# Substitutions in a minibinder against interleukin-1

The target is interleukin-1 from Perissodactyla.

Target sequence: MCSLPMARYYIIKDADQKSLYLKAGQLLVGDPDSDNCCAEKICILPNRGLDRTKVPIFLGIQGGSRCLACVETGDGPSLQLEDVNIEDLYKGGEEATRFTFFQRSMGSAFRLEAAAWPGWFLCGPAEPQQPVRLTKESEPSPCTEFYFEQSR

Starting binder sequence: MKKIIIEAETDEAIAELEAQYLLSKRGLSKYAEVRARKNEKGKYVVTIELYVSESKAKRYLDIVRDVLEKELGYKMVVLQ

In silico complex, binder last:
């Protein structure tokens, strides 16, 4: 089972048209073709338990079998990929805040703020083929701005 | 083949994702296109374009109504 047919899927790109993709267990930003990869189709389901006006969402990879999570480290939050089914997060009853991002509009782009860590945003570094990460105190900038292209 | 247009207005910013997921769970993903837009009042209008044969139109419309009105609590109208 490599996909969740009931979810909507997106190709996520940064301001320079670099795509999110998986290689060797890491979620990278860059040109997937250069790594013999395809852009990752990110599935998105809403977190119904939080303030819905702030667009709380979960971000799933590999058909929703793993999700992006914000995990505390000794130096602030870090982005991790955890083996959690996105539908289980959607159904509720689980600790879900560490998997939640607020999708904030910036014109035609979006920023993704970690719900558990206010002021921390998903970031794609300018240099290609680098891991997606979390960054704090970011100005509205290209490294935190993403475009969602619906796939399927 | 018939195209049916349904609208529902809501305060919920996640409405497009909710409607898309729930309709897909009911097996309508390849028969329905779901979009939302923000109107001038700051509310979200979910639009569903349903592409079905005449013989299936009532059944699929009933499913859309179940999702929008019973599951999500939105009030829908059929625009054609």
């Amino acid at each position: 089972m490599c996909s969740l047919p009931m979810a909507r899927y997106y190709i996520i790109k940064d301001a320079d048209q670099k795509s999110l993709y998986l290689k060797a267990g890491q979620l990278l930003v860059g040109d997937p073709d250069s790594d013999n990869c395809c852009a990752e189709k990110i599935c998105i389901l809403p977190n119904r338990g939080l303030d819905r006006t702030k667009v709380p969402i979960f971000l799933g990879i590999q058909g929703g079998s793993r999700c992006l999570a914000c995990v505390e480290t000794g130096d602030g939050p870090s982005l991790q990929l955890e083996d959690v089914n996105i539908e289980d997060l959607y159904k509720g009853g689980e600790e879900a805040t560490r998997f939640t991002f607020f999708q904030r509009s910036m014109g035609s782009a979006f920023r993704l703020e970690a719900a558990a860590w206010p002021g921390w945003f998903l970031c794609g570094p300018a240099e290609p083929q680098q891991p997606v990460r979390l960054t704090k105190e970011s100005e509205p900038s290209p490294c935190t701005e993403f475009y969602f292209e619906q796939s399927r | 083949m018939k195209k049916i247009i349904i609208e529902a207005e809501t305060d919920e910013a996640i409405a497009e994702l909710e409607a898309q997921y729930l309709l897909s769970k009911r097996g309508l993903s390849k028969y329905a296109e779901v979009r939302a837009r923000k109107n001038e009042k700051g509310k979200y209008v979910v639009t569903i374009e349903l592409y079905v044969s005449e013989s299936k139109a009532k059944r699929y419309l009933d499913i859309v109504r179940d999702v929008l009105e019973k599951e999500l609590g939105y009030k829908m109208v059929v625009l054609q």

All structures and outcomes described here are computed predictions, and none has been verified by measurement.

## Y21K

With Y21K applied, predicted binding to the target is greatly reduced. In the starting design, Y21 on the binder's first helix rests against target M6, L45, E87 and Y90 and hydrogen-bonds to E87. The mutant has no reliable bound position. Lysine could in principle pair with E87, but it probably cannot replace the ring's broad packing surface.

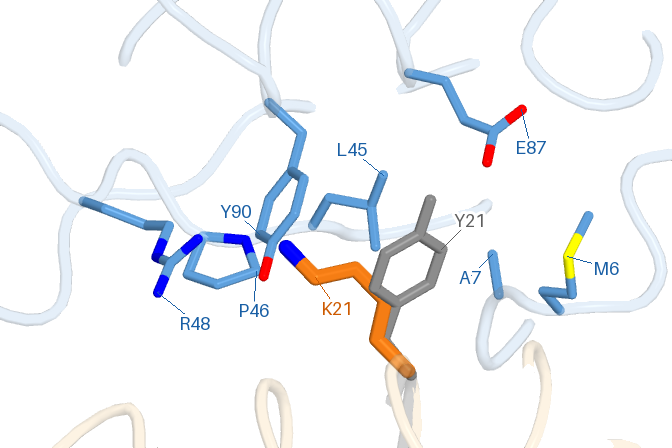
Y21K laid onto the earlier pose, with the old side chain gray, the new one orange and target residues, including M6, L45, E87 and Y90, blue. Each close-up shows one of several predicted models, with close polar atoms joined by dashes; only those that persist from model to model count as bonds in the text.

## Y21D

With Y21D, the binder is expected to bind less avidly than the starting design. It docks differently, with D21 forming a salt bridge to target R48 and touching and hydrogen-bonding to target Y90. These polar links apparently do not make up for the tyrosine's contacts with target M6, L45 and E87.

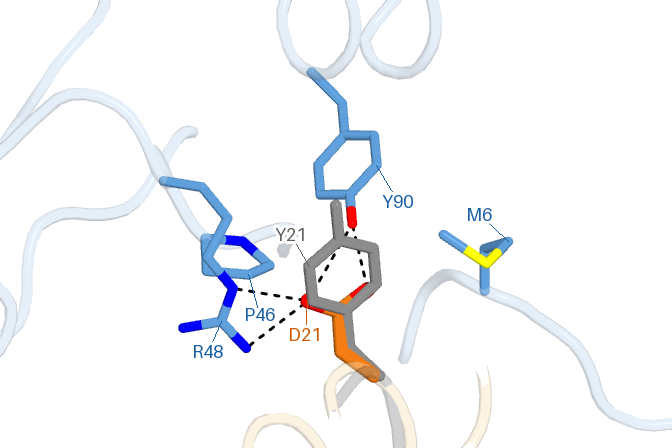
Y21D, with the old binder laid onto the new pose, near target M6, P46, R48 and Y90.

## K25Y

The complex with the binder bearing K25Y is predicted to be far looser than with the running best, still the starting design. K25, on the first helix, lies against target M6, whereas the tyrosine mutant cannot be placed with confidence. A rigid ring may fit poorly where a flexible chain sits comfortably.

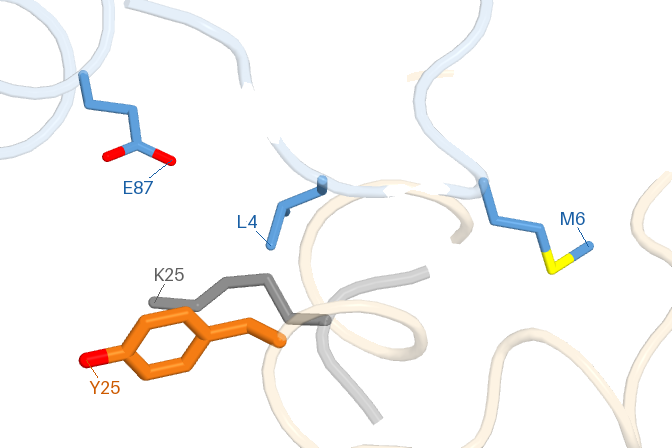
K25Y beside target L4, M6 and E87.

## E16Y

Introducing E16Y into the binder sharply lowers its computed affinity. E16, on the first helix, lies along target R8 and forms a salt bridge with it. Tyrosine leaves the binding mode uncertain, which suggests that the negative charge matters more than any stacking a ring could offer the arginine.

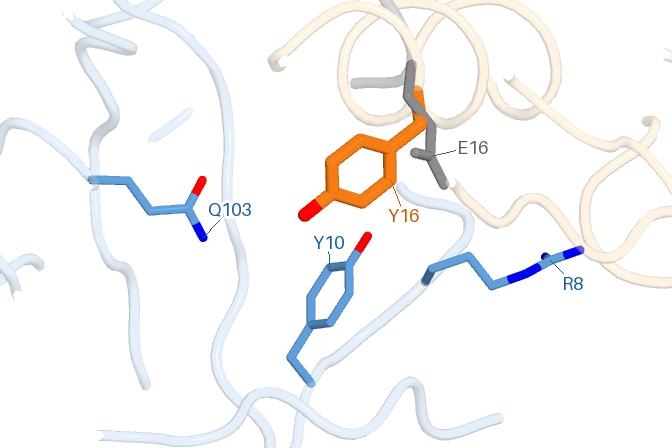
E16Y beside target R8, Y10 and Q103.

## E12N

What E12N does, basically, is reduce predicted binding. Binder loop residue E12 touches target R52 and pairs with its charge, and the mutant has no dependable pose. Asparagine is shorter and neutral, so losing the salt bridge is the likely cost.

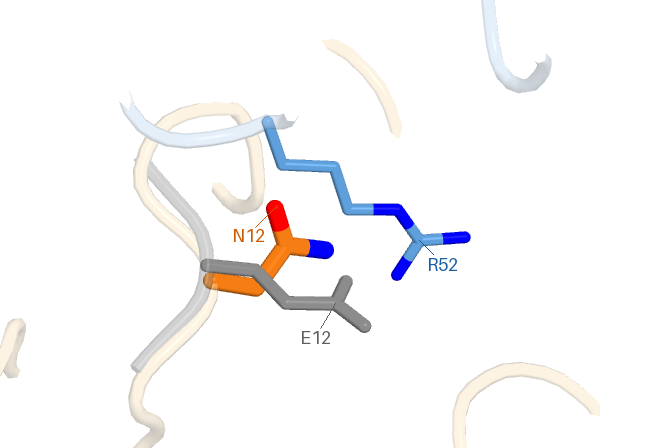
E12N beside target R52.

## I14L

With I14L applied, modelled binding is enhanced, and this mutant becomes the running best. In the binder's loop, I14 contacts target P46, R52 and V55. Leucine keeps P46 and V55 and trades R52 for I57. Because it branches farther from the backbone, it may reach this nonpolar patch better.

Elsewhere, binder E18 gains a salt bridge to target R52. Binder A13 and L17 lose touch with target T53 and P46, respectively, and binder Q20 loses its hydrogen bond to target R8.

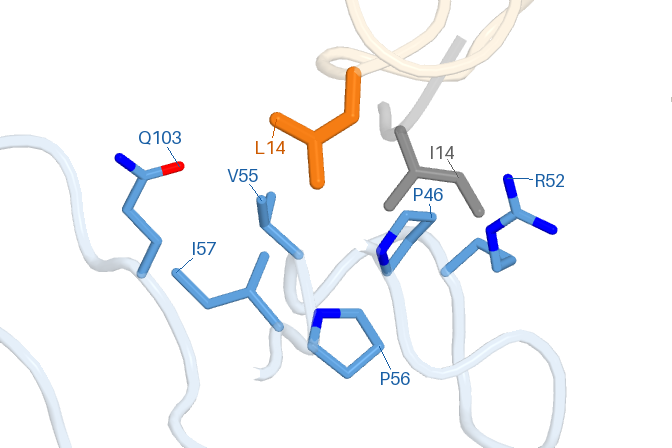
I14L among target P46, R52, V55 and I57.

## Y60F

With Y60F, the binder is predicted to bind more avidly, so the substitution joins I14L in the running best. Neither tyrosine nor phenylalanine at this second-helix position makes lasting contact with the target, although binder Q20 regains its hydrogen bond to target R8. Removing the hydroxyl might improve the binder's internal packing, but the contacts do not establish a cause.

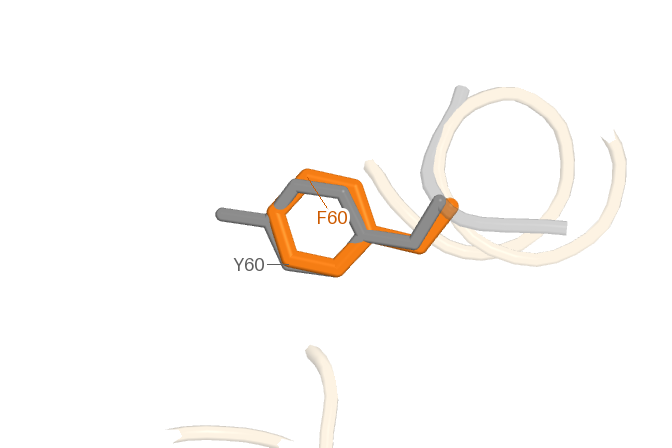
Y60F, with no target residue close enough to be drawn.

## L17D

The complex carrying L17D is expected to be much looser than with the running best. L17, on the binder's first helix, nestles against target Y10, I44 and L45. No convincing bound arrangement emerges with aspartate, probably because burying a charge on this hydrophobic surface strips away its water without supplying a partner.

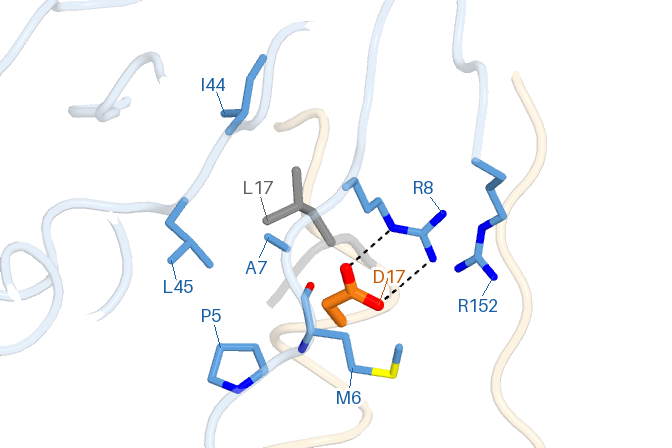
L17D near target M6, R8, I44 and L45.

## L22D

Introducing L22D greatly lowers the binder's predicted affinity. L22, on the first helix, leans on target Y90, and the mutant's placement is unresolved. A short, charged side chain is presumably a poor replacement against that ring, and aspartate also tends to destabilize helices.

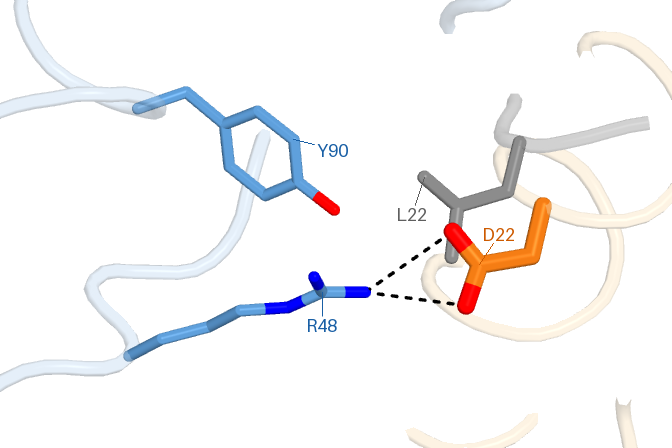
L22D beside target R48 and Y90.

## Y21E

In essence, Y21E cuts computed binding severely. The binder gives up the tyrosine that contacts target M6, L45, E87 and Y90, and it has no well-defined pose. Glutamate may repel E87, but since lysine and aspartate also fare poorly here, the shared problem seems to be exchanging an aromatic ring for a charge.

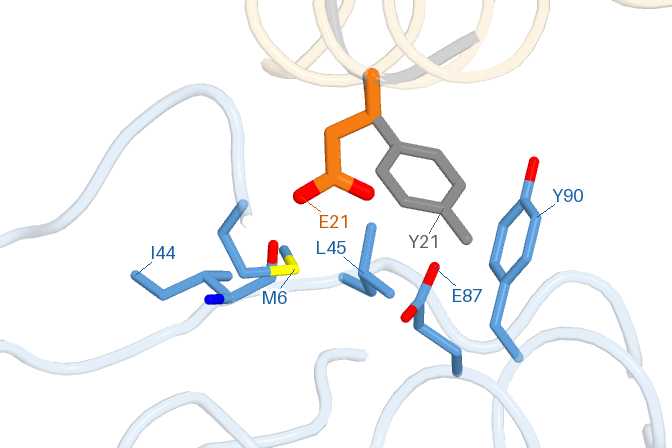
Y21E laid onto the earlier pose, with target M6, I44, L45, E87 and Y90.

## L22Y

With L22Y applied, binding is predicted to fall steeply. Tyrosine still contacts target Y90, as leucine does. However, binder L17 loses target L45, and a backbone hydrogen bond to target R48 passes from binder E71 to L72. The larger ring may nudge the helices out of place, though these modest changes do not fully explain so large a loss.

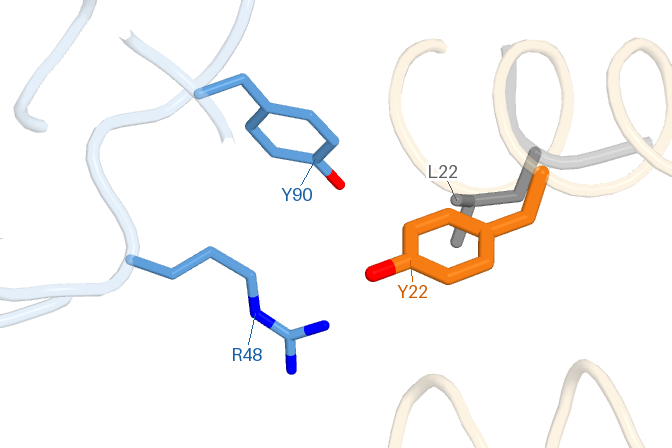
L22Y beside target R48 and Y90.

## K25W

With K25W, the modelled binder holds the target far less avidly. In the running best, K25 forms a salt bridge with target E87. Tryptophan only grazes that residue, and the backbone hydrogen bond from binder E71 to target R48 disappears. Together with K25Y, this suggests that the position suits a flexible, positive side chain better than a bulky aromatic one.

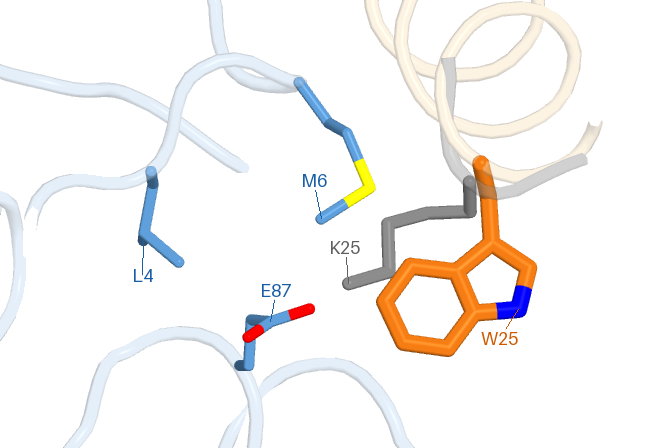
K25W beside target L4, M6 and E87.

## E18Q

The complex bearing E18Q is computed to be far looser than with the running best. E18, on the binder's first helix, contacts target P46, R48 and Y90, with a salt bridge to R48 and a hydrogen bond to Y90. Glutamine retains only P46, and binder L17 loses target L45. Since glutamine is nearly the same size as glutamate, the charge probably holds this network together.

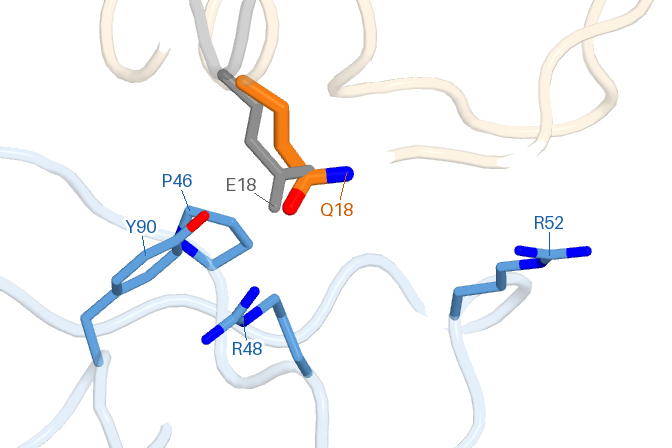
E18Q among target P46, R48, R52 and Y90.

## E18W

Introducing E18W into the binder lowers its expected affinity by a wide margin. The pose shifts, and tryptophan lies against target P46, R52, V55 and P56 without glutamate's links to R48 and Y90. Binder L14 moves from target P46 and V55 to Y10, Q103 and F148, while binder L17 loses target Y10. The new packing appears unable to replace the polar anchor.

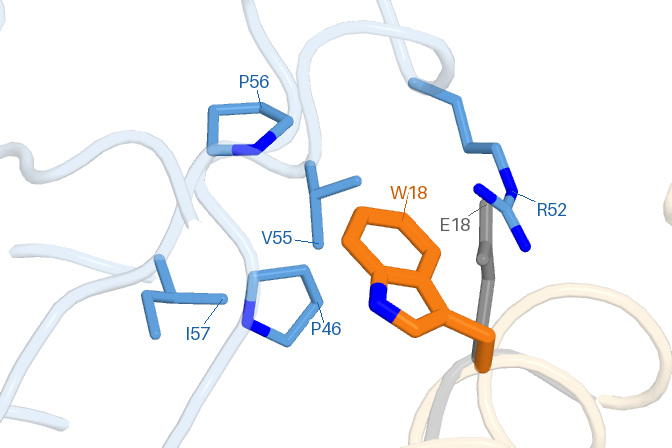
E18W, with the old binder laid onto the new pose, near target P46, R52, V55 and P56.

## Q20A

The effect of Q20A is to boost predicted binding, and it joins I14L and Y60F in the running best. Q20, on the first helix, touches target A7 and R8 and hydrogen-bonds to R8. Alanine keeps only the packing against R8. Binder L17 gains target R8 and loses L45, while binder E16 stops packing against R8 but keeps its salt bridge. Alanine favors helices and has no flexible side chain to immobilize, which may outweigh the lost hydrogen bond.

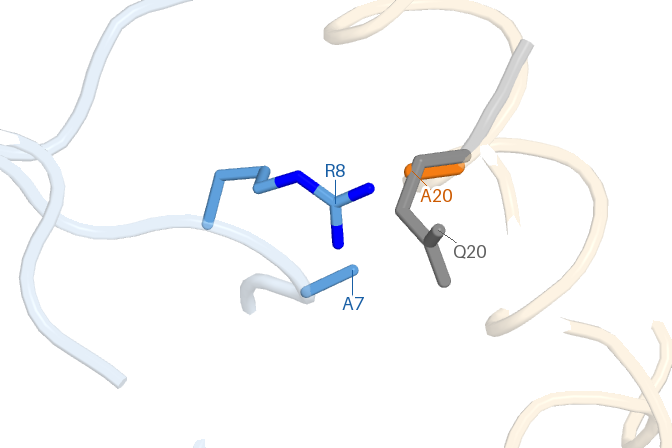
Q20A beside target A7 and R8.

## Y21K alongside I14L, Q20A and Y60F

With Y21K applied to the running best, predicted binding is again greatly reduced, and the substitution is not kept. Binder Y21 still contacts target M6, L45, E87 and Y90, while the lysine mutant has no trustworthy pose. The gains elsewhere do not seem to make the tyrosine dispensable.

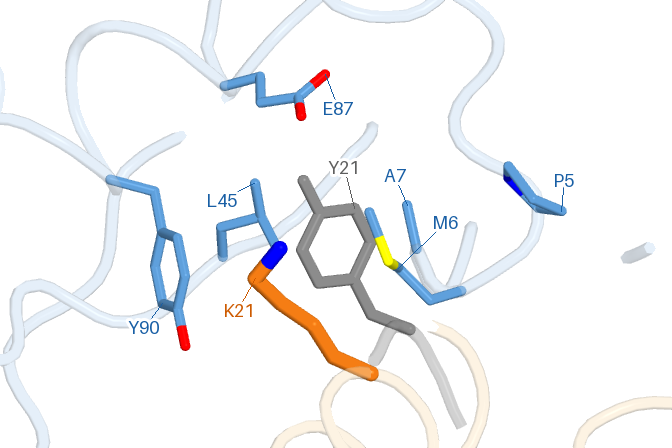
Y21K among target M6, L45, E87 and Y90.

## The resulting design

The best design overall carries I14L, Q20A and Y60F. It is predicted to bind far better than the starting design, and its interface is modelled with confidence.

Final binder sequence: MKKIIIEAETDEALAELEAAYLLSKRGLSKYAEVRARKNEKGKYVVTIELYVSESKAKRFLDIVRDVLEKELGYKMVVLQ

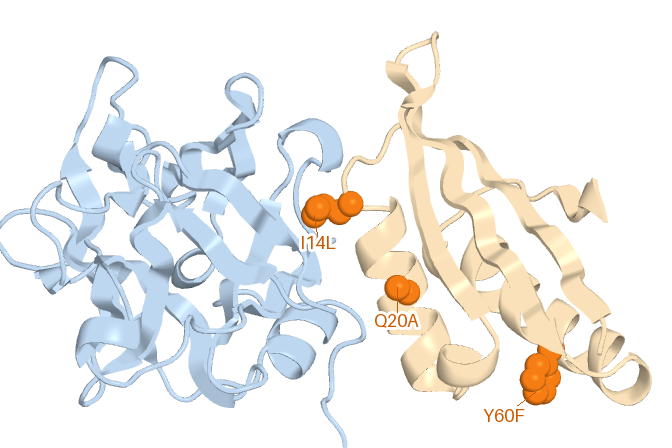
The whole final complex, with the target pale blue, the binder pale orange and the side chains changed by I14L, Q20A and Y60F as orange spheres.

## What this target wants from a binder

The predictions favor hydrophobic packing supported by matched charges. Binder Y21 supplies a ring against target M6, L45 and Y90 and a hydrogen bond to E87. Leucines suit binder positions 14 (against target P46, V55 and I57), 17 (against R8, Y10 and I44) and 22 (against Y90).

The target's arginines favor acidic partners: binder E12 for R52, E16 for R8, and E18 for both R48 and R52. Target E87 pairs with binder K25. Alanine is preferred to glutamine at binder position 20, and phenylalanine to tyrosine at 60, away from the interface.

In the binder, the predictions argue against a charge at 21, aspartate at 17 or 22, removal of the acids at 12, 16 or 18, and bulky aromatics at 16, 18, 22 or 25.